Redesigning a minibinder against a GST C-terminal domain-containing protein

The binder covers a largely helical surface of its target, a GST C-terminal domain-containing protein, where nonpolar side chains lie alongside arginines and a tryptophan-bearing terminal loop. It is a 64-residue minibinder that meets this surface mainly with its second and third helices.

Target sequence: MNWLFWQMGGQGPMTGNFGHFFVYAPADKGAARDYGVARYGMETQRLCSVLDKHLEGKTYLVGEEYSVADMVVFPWANQVDTGYIHSPSSRTARDFLSFDKYKNIHAWMARIRSRPAVQRGLAVCTNGVGKPWLQ

Starting binder: SIEEIVKGLSKEERSSIKYSLKYILTFVKEYSESKDDDSEQLKKQAKKLFPILKEIYDVLEEYD

Folding the sequences together gives this model.
């Protein structure tokens, strides 16, 4: 599996569109907002299922060692877990998507979050910083 | 080409890819400069990936 292309062609766009409709779409979009949440939510869940199944019995995406594949896939999984709040109802994306059921993803994310370079990278990627790698 | 692929994306798709690249470029830089006990193979992979992803990011900025 080429995880960079999987992330760029599927995970990122579908999860990002889910976030758009779940959190940011204007309140006056009513039924269109609800449809977008449901449509992209289903695609986000499908992609999470692919990821979770792949991680069964594995430490990282490619093997026992952390690699750039993990670097490219982790940010969107982390965003679903911690980031999105449904603006009309204050319901979390974690709850809305039943994200807790993906036990392999959660174990994988915990291993990644324990890494000092990841902790530093996440801290540098704060709101308002457009190009953190230049800092 | 990267330019042809980027032209075919929606505004939302381009924005979400830029969001991902923000984190990946940051992580790659942190690993390339790290004094931690991470493997040299990981640092080498990160250094190879950075310019490729940076090019994609720069093209995405051109079409915003």
């Amino acid at each position: 599996m080429n995880w960079l292309f999987w992330q760029m062609g599927g995970q990122g766009p579908m999860t990002g569109n889910f976030g758009h409709f779940f959190v940011y779409a204007p309140a006056d979009k009513g039924a269109a907002r609800d449809y977008g949440v449901a449509r992209y939510g289903m695609e986000t869940q499908r992609l999470c299922s692919v990821l979770d199944k792949h991680l069964e019995g594995k430490t990282y995406l490619v093997g026992e060692e952390y690699s750039v594949a993990d670097m490219v896939v982790f940010p969107w999984a982390n965003q679903v877990d911690t980031g999105y709040i449904h603006s009309p109802s204050s319901r979390t994306a974690r709850d809305f998507l039943s994200f807790d059921k993906y036990k392999n993803i959660h174990a994988w994310m915990a291993r990644i979050r324990s890494r000092p370079a990841v902790q530093r990278g996440l801290a540098v990627c704060t709101n308002g910083v457009g190009k953190p790698w230049l800092q | 080409s990267i330019e042809e692929i980027v032209k075919g994306l929606s505004k939302e798709e381009r924005s979400s890819i830029k969001y991902s690249l923000k984190y990946i470029l940051t992580f790659v830089k942190e690993y390339s400069e790290s004094k931690d006990d991470d493997s040299e193979q990981l640092k080498k992979q990160a250094k190879k990936l950075f310019p490729i992803l940076k090019e994609i990011y720069d093209v995405l900025e051109e079409y915003d």

All structures and binding effects here are computed, not measured. Each variant is built on the best design so far, and its substitutions carry forward only where stated.

1. As a variant of the starting design, Y19F+L53Y is a weaker predicted binder. In helix 2, F19 still rests against target W76 but loses tyrosine's contact and hydrogen bond with target Q79. In helix 3, Y53 newly reaches target L4. Binder K29 also loses its hydrogen bond to the backbone of target W133. Neither substitution can be blamed alone.

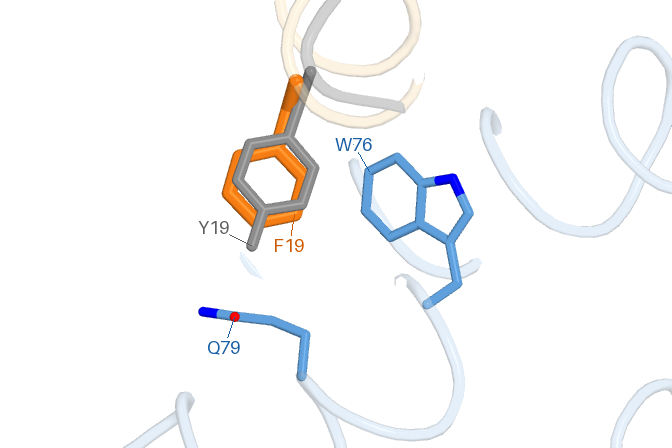
Y19F beside target W76 and Q79, with the old side chain gray, the new one orange and target residues blue. Dashes in these pictures mark polar contacts in a single prediction; the text goes by what most predictions agree on, which may be fewer bonds.

2. Relative to the starting design, S20K+S39E makes the predicted interaction neither stronger nor weaker. Binder S20 hydrogen-bonds to target Q7 and W76, whereas the longer lysine lies against W76 and bonds to Q79, contacts that binder Y19 gives up. Loop residue E39 only grazes the target. Gains and losses may roughly cancel.

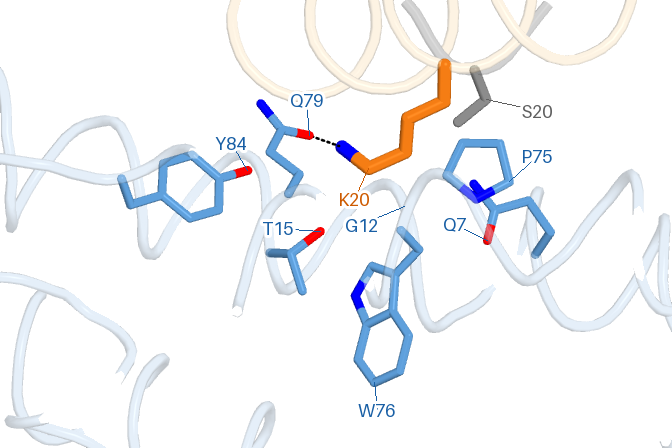
S20K with target Q7, W76 and Q79.

3. Introduced into the starting design, S16R+Y23H+D38S produces a predicted loss in binding. Originally, binder S16 hydrogen-bonds to the backbone of target G12, Y23 nestles against target P75, L122 and C125, and D38 has no steady contact. The variant cannot be placed reliably, so crowding by arginine or poorer nonpolar packing by histidine remains conjecture.

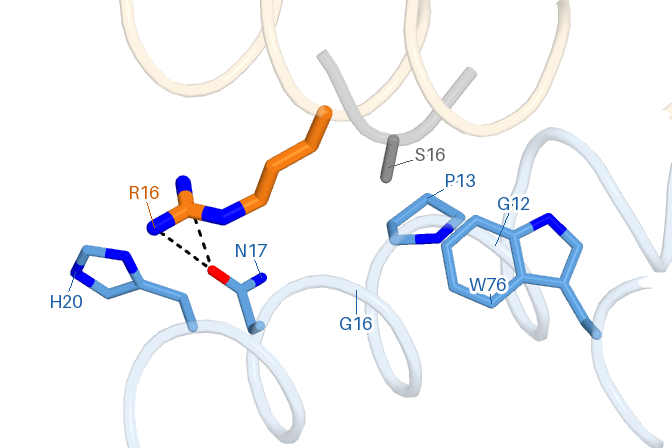
S16R with target G12, N17 and W76.

4. Carrying I24W+Y57I, the binder is predicted to be greatly impaired relative to the starting design. Binder I24 normally touches target V72, while Y57 lies against target K131 and W133. No dependable pose emerges, but tryptophan may be too bulky at position 24, and isoleucine may lack the reach of the ring at 57.

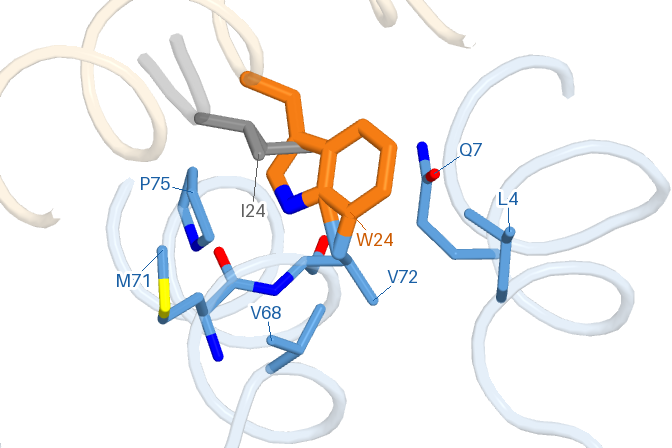
I24W with target M71, V72 and P75.

5. As a variant of the starting design, L21K+F27M+F50Y is a weaker predicted binder. The original F27 sits among target M71, F74, G121 and L122, while binder F50 contacts target W133 and L21 skims it. The new arrangement is uncertain. Flexible methionine may fill the nonpolar site less well than a ring, though added polarity near target W133 could also matter.

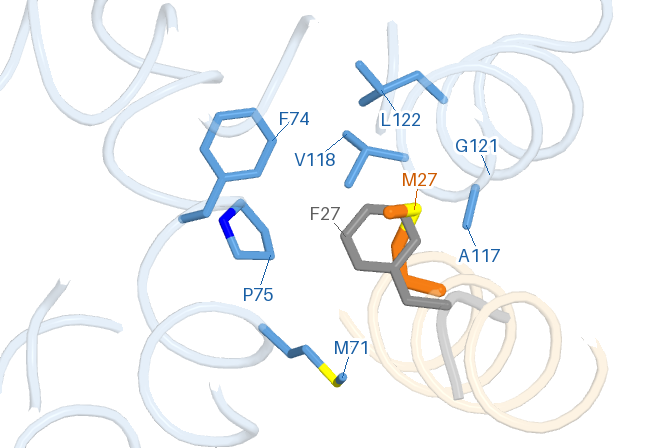
F27M with target M71, F74, G121 and L122.

6. Relative to the starting design, K29I+S34T+D36L makes the predicted interaction much weaker. Binder K29 hydrogen-bonds to the target backbone at W133 and Q135, while loop residues S34 and D36 hold target R120 by a hydrogen bond and a salt bridge. Isoleucine and leucine side chains can form neither, a plausible cause that cannot be checked without a reliable pose.

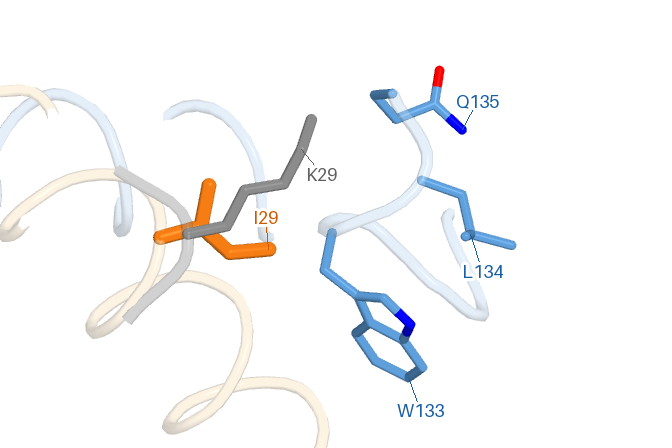
K29I, laid onto the earlier design's pose, with target W133, L134 and Q135.

7. Introduced into the starting design, S20Y+D36R+E61K produces a large predicted loss in binding. Binder D36 and E61 originally pair with target R120 and K131, so reversing their charges may bring repulsion. Tyrosine also adds bulk where serine bonds to target Q7 and W76. The modelled complex is too uncertain to separate these effects.

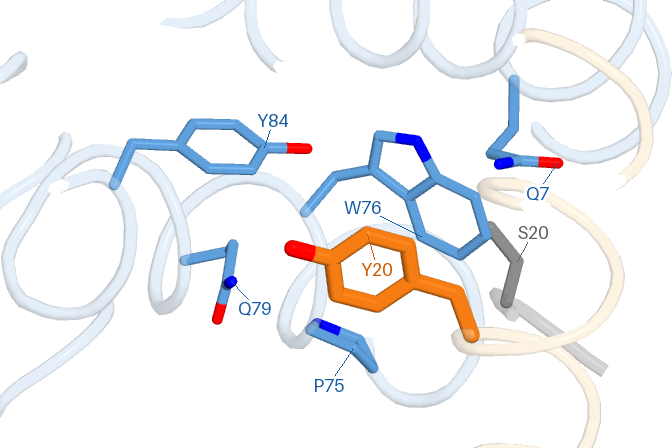
S20Y with target Q7, W76 and Q79.

8. Carrying S15D+Y31E, the binder is improved in predicted binding over the starting design. In helix 2, Y31 lies against target Y66, M71 and A117 and hydrogen-bonds to R115; glutamate trades these contacts for a salt bridge with that arginine. Binder F27 also gains contact with target V118. Position 15 has no steady contact before or after, so the charge pair is a plausible but unisolated cause. Both substitutions carry forward.

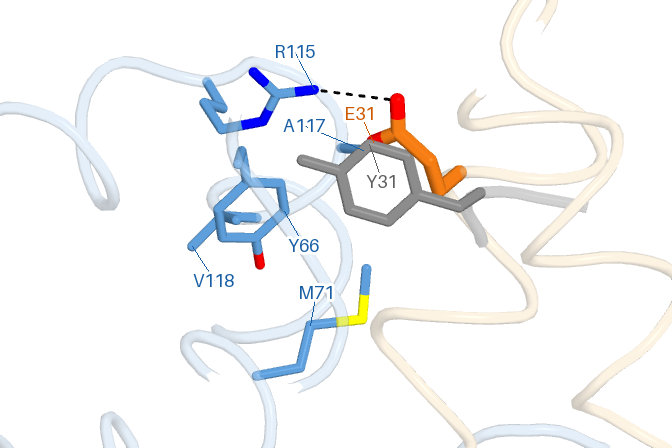
Y31E with target Y66, M71 and R115.

9. As a variant of the best design so far, T26W+E30Q+Y57V is a weaker predicted binder. Binder W26 exchanges contact with target C125 for V124, Q30 loses the salt bridge to target R120, and V57 no longer reaches target W133. The binder shifts, and its L25 also leaves W133. Added bulk at position 26 and thinner packing around the target's terminal loop may both contribute.

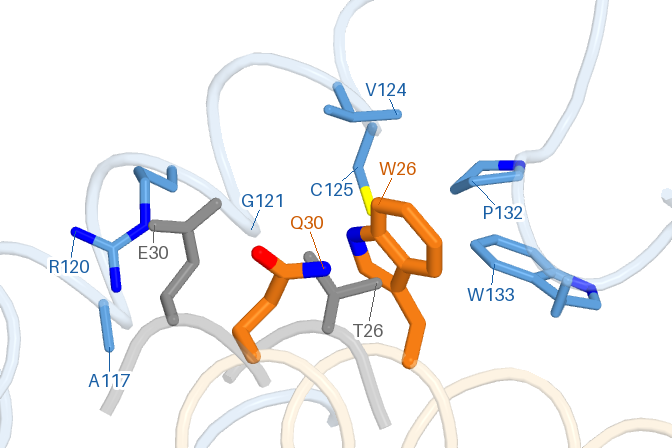
T26W+E30Q with target R120, V124, C125 and P132.

10. Relative to the best design so far, I24T+E30D leaves the predicted interaction about as strong. Binder T24 keeps contact with target V72 and adds a hydrogen bond to the backbone of target M71. The shorter D30 still pairs with target R120, but binder E31 loses its bridge to target R115, perhaps offsetting the gain.

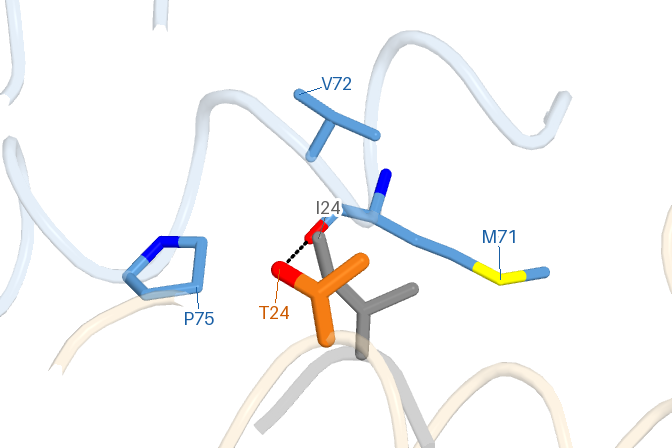
I24T with target M71, V72 and P75.

11. Introduced into the best design so far, Y19F+E30K+I52F produces a predicted gain in binding. Binder K30 gives up the salt bridge to target R120, yet still lies along A117 and R120 and hydrogen-bonds to the backbone of target Q135. Binder T26 gains packing and a backbone hydrogen bond with target W133, suggesting a better grip on the terminal loop. F19 touches target W76 and Q79 without tyrosine's hydrogen bond, and F52 just brushes target L4. All three carry forward, although Y19F also appears in the weaker variant 1, a reminder that these outcomes belong to combinations.

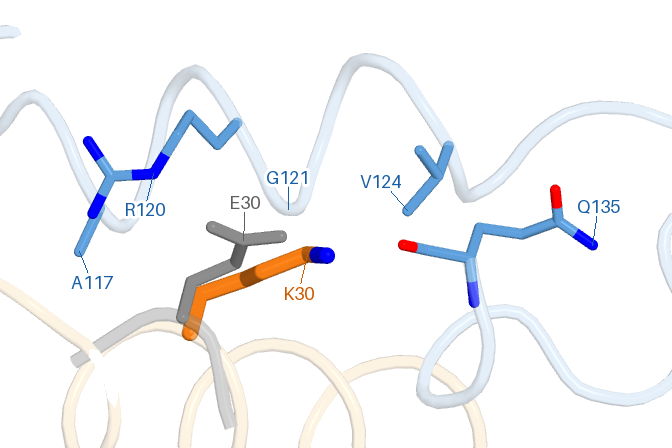
E30K with target A117, R120 and Q135.

12. Carrying Y23P+D37E+Q45N, the binder is impaired in predicted binding relative to the best design so far. Binder P23 keeps target P75 but loses tyrosine's contacts with L122 and C125. Proline also lacks a backbone NH and may disturb helix 2. It is the likeliest cause, since binder positions 37 and 45 make little or no contact.

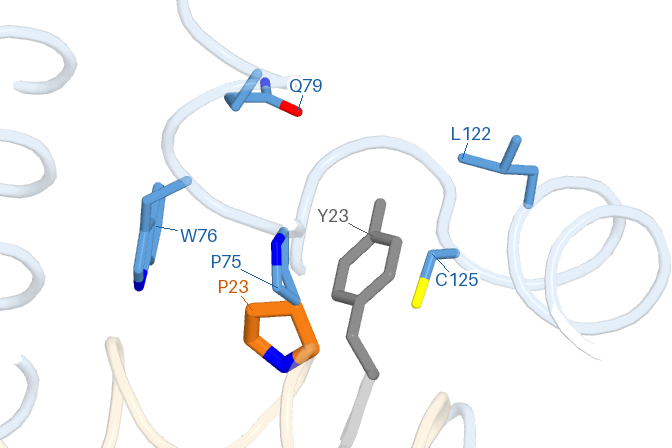
Y23P with target P75, L122 and C125.

13. As a variant of the best design so far, I24S+F27K+K54R is a much weaker predicted binder. Beforehand, binder I24 meets target V72, K54 meets target W133, and F27 occupies the site around target F74, V118 and L122. No trustworthy pose results, but burying lysine's charge there would probably be costly, and serine offers less packing surface than isoleucine.

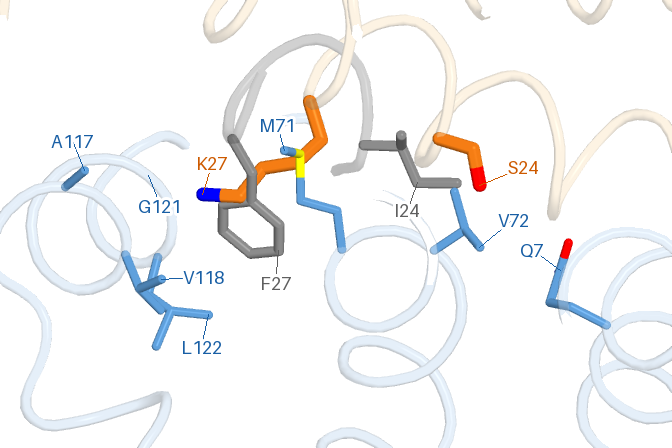
F27K+I24S with target M71, V72, V118 and L122.

14. Relative to the best design so far, V28A+Q45N+D64N makes the predicted interaction stronger. In helix 2, A28 only skims target M71, where valine makes fuller contact, and binder L42 loses M71 too. In helix 3, N45 grazes target V68 much as glutamine does, while the binder's last residue still has no steady contact. These contacts do not explain the gain. All three substitutions carry forward.

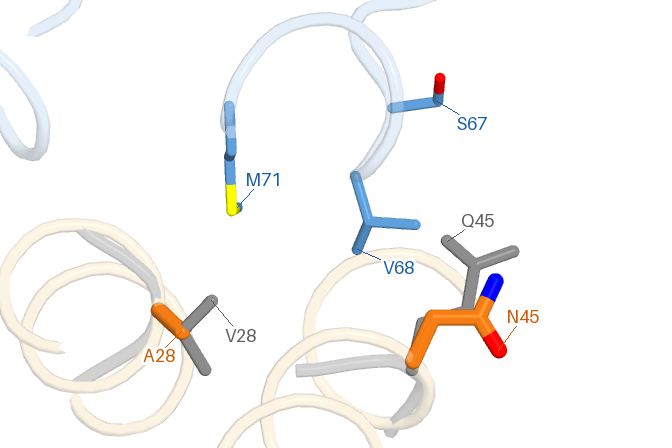
V28A+Q45N with target S67, V68 and M71.

15. Introduced into the best design so far, L25Y+F27E+A28F produces a large predicted loss in binding. Glutamate brings a charge to the nonpolar site that binder F27 fills. The larger rings at positions 25 and 28 may also crowd target W133 and M71, respectively. With no reliable placement, both explanations are tentative.

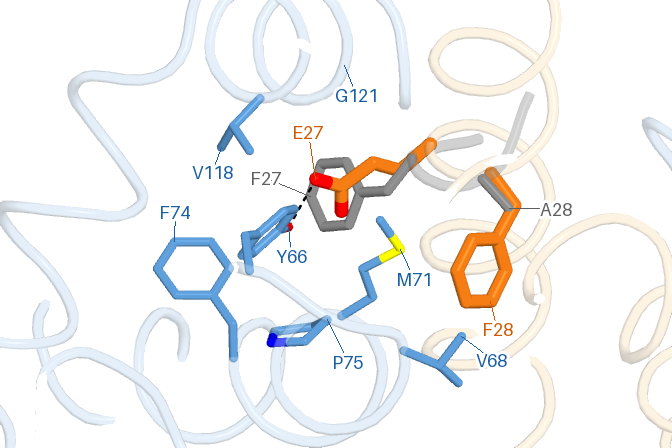
F27E+A28F with target M71, F74 and V118.

16. Carrying F19I+Y23E+K54E, the binder is predicted to be greatly impaired relative to the best design so far. Binder I19 loses the ring's contacts with target W76 and Q79. E23 keeps target P75 and C125 but not L122, and E54 hydrogen-bonds to target W133 in place of lysine's packing. Losing two aromatic rings while setting a charge on nonpolar surface probably outweighs a regained salt bridge between binder E31 and target R115.

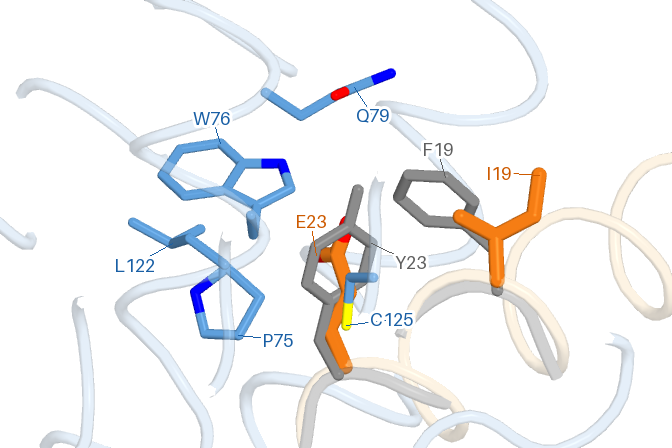
Y23E+F19I with target P75, W76, Q79, L122 and C125.

The best design overall is variant 14, which carries S15D+Y19F+V28A+E30K+Y31E+Q45N+I52F+D64N and is predicted to bind far better than the start, with a confidently modelled interface.

Final binder: SIEEIVKGLSKEERDSIKFSLKYILTFAKKESESKDDDSEQLKKNAKKLFPFLKEIYDVLEEYN

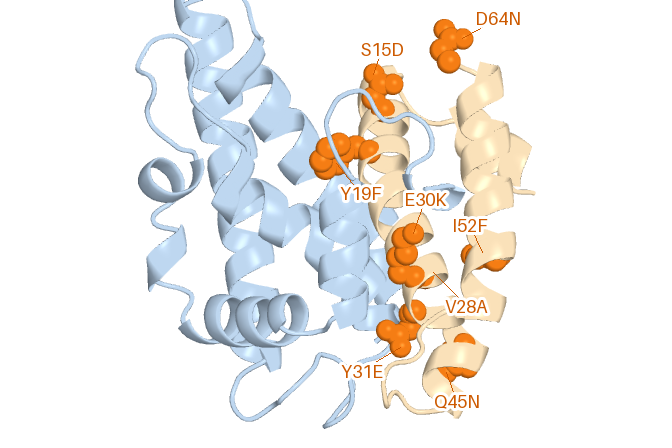
The final complex, with the target pale blue, the binder pale orange and side chains that differ from the start as orange spheres.

For this target, the predictions favor an aromatic face on binder helix 2: F27 against target M71, F74, V118 and L122, Y23 against target P75, L122 and C125, and a ring at position 19 beside target W76. They favor moderate size at binder position 24, isoleucine or threonine. They also favor surrounding target W133 with nonpolar groups from binder L25, F50 and Y57, while binder K22, T26 and K30 hydrogen-bond to that loop's backbone.

Acidic side chains appear to suit the target's arginines: in the final model, binder D36 pairs with R120, and D38, rather than E31, with R115. The predictions argue against charge at binder positions 23 and 27, proline at 23, tryptophan at 24 or 26, and removal of the acid at 36, although each of these is seen only alongside other substitutions.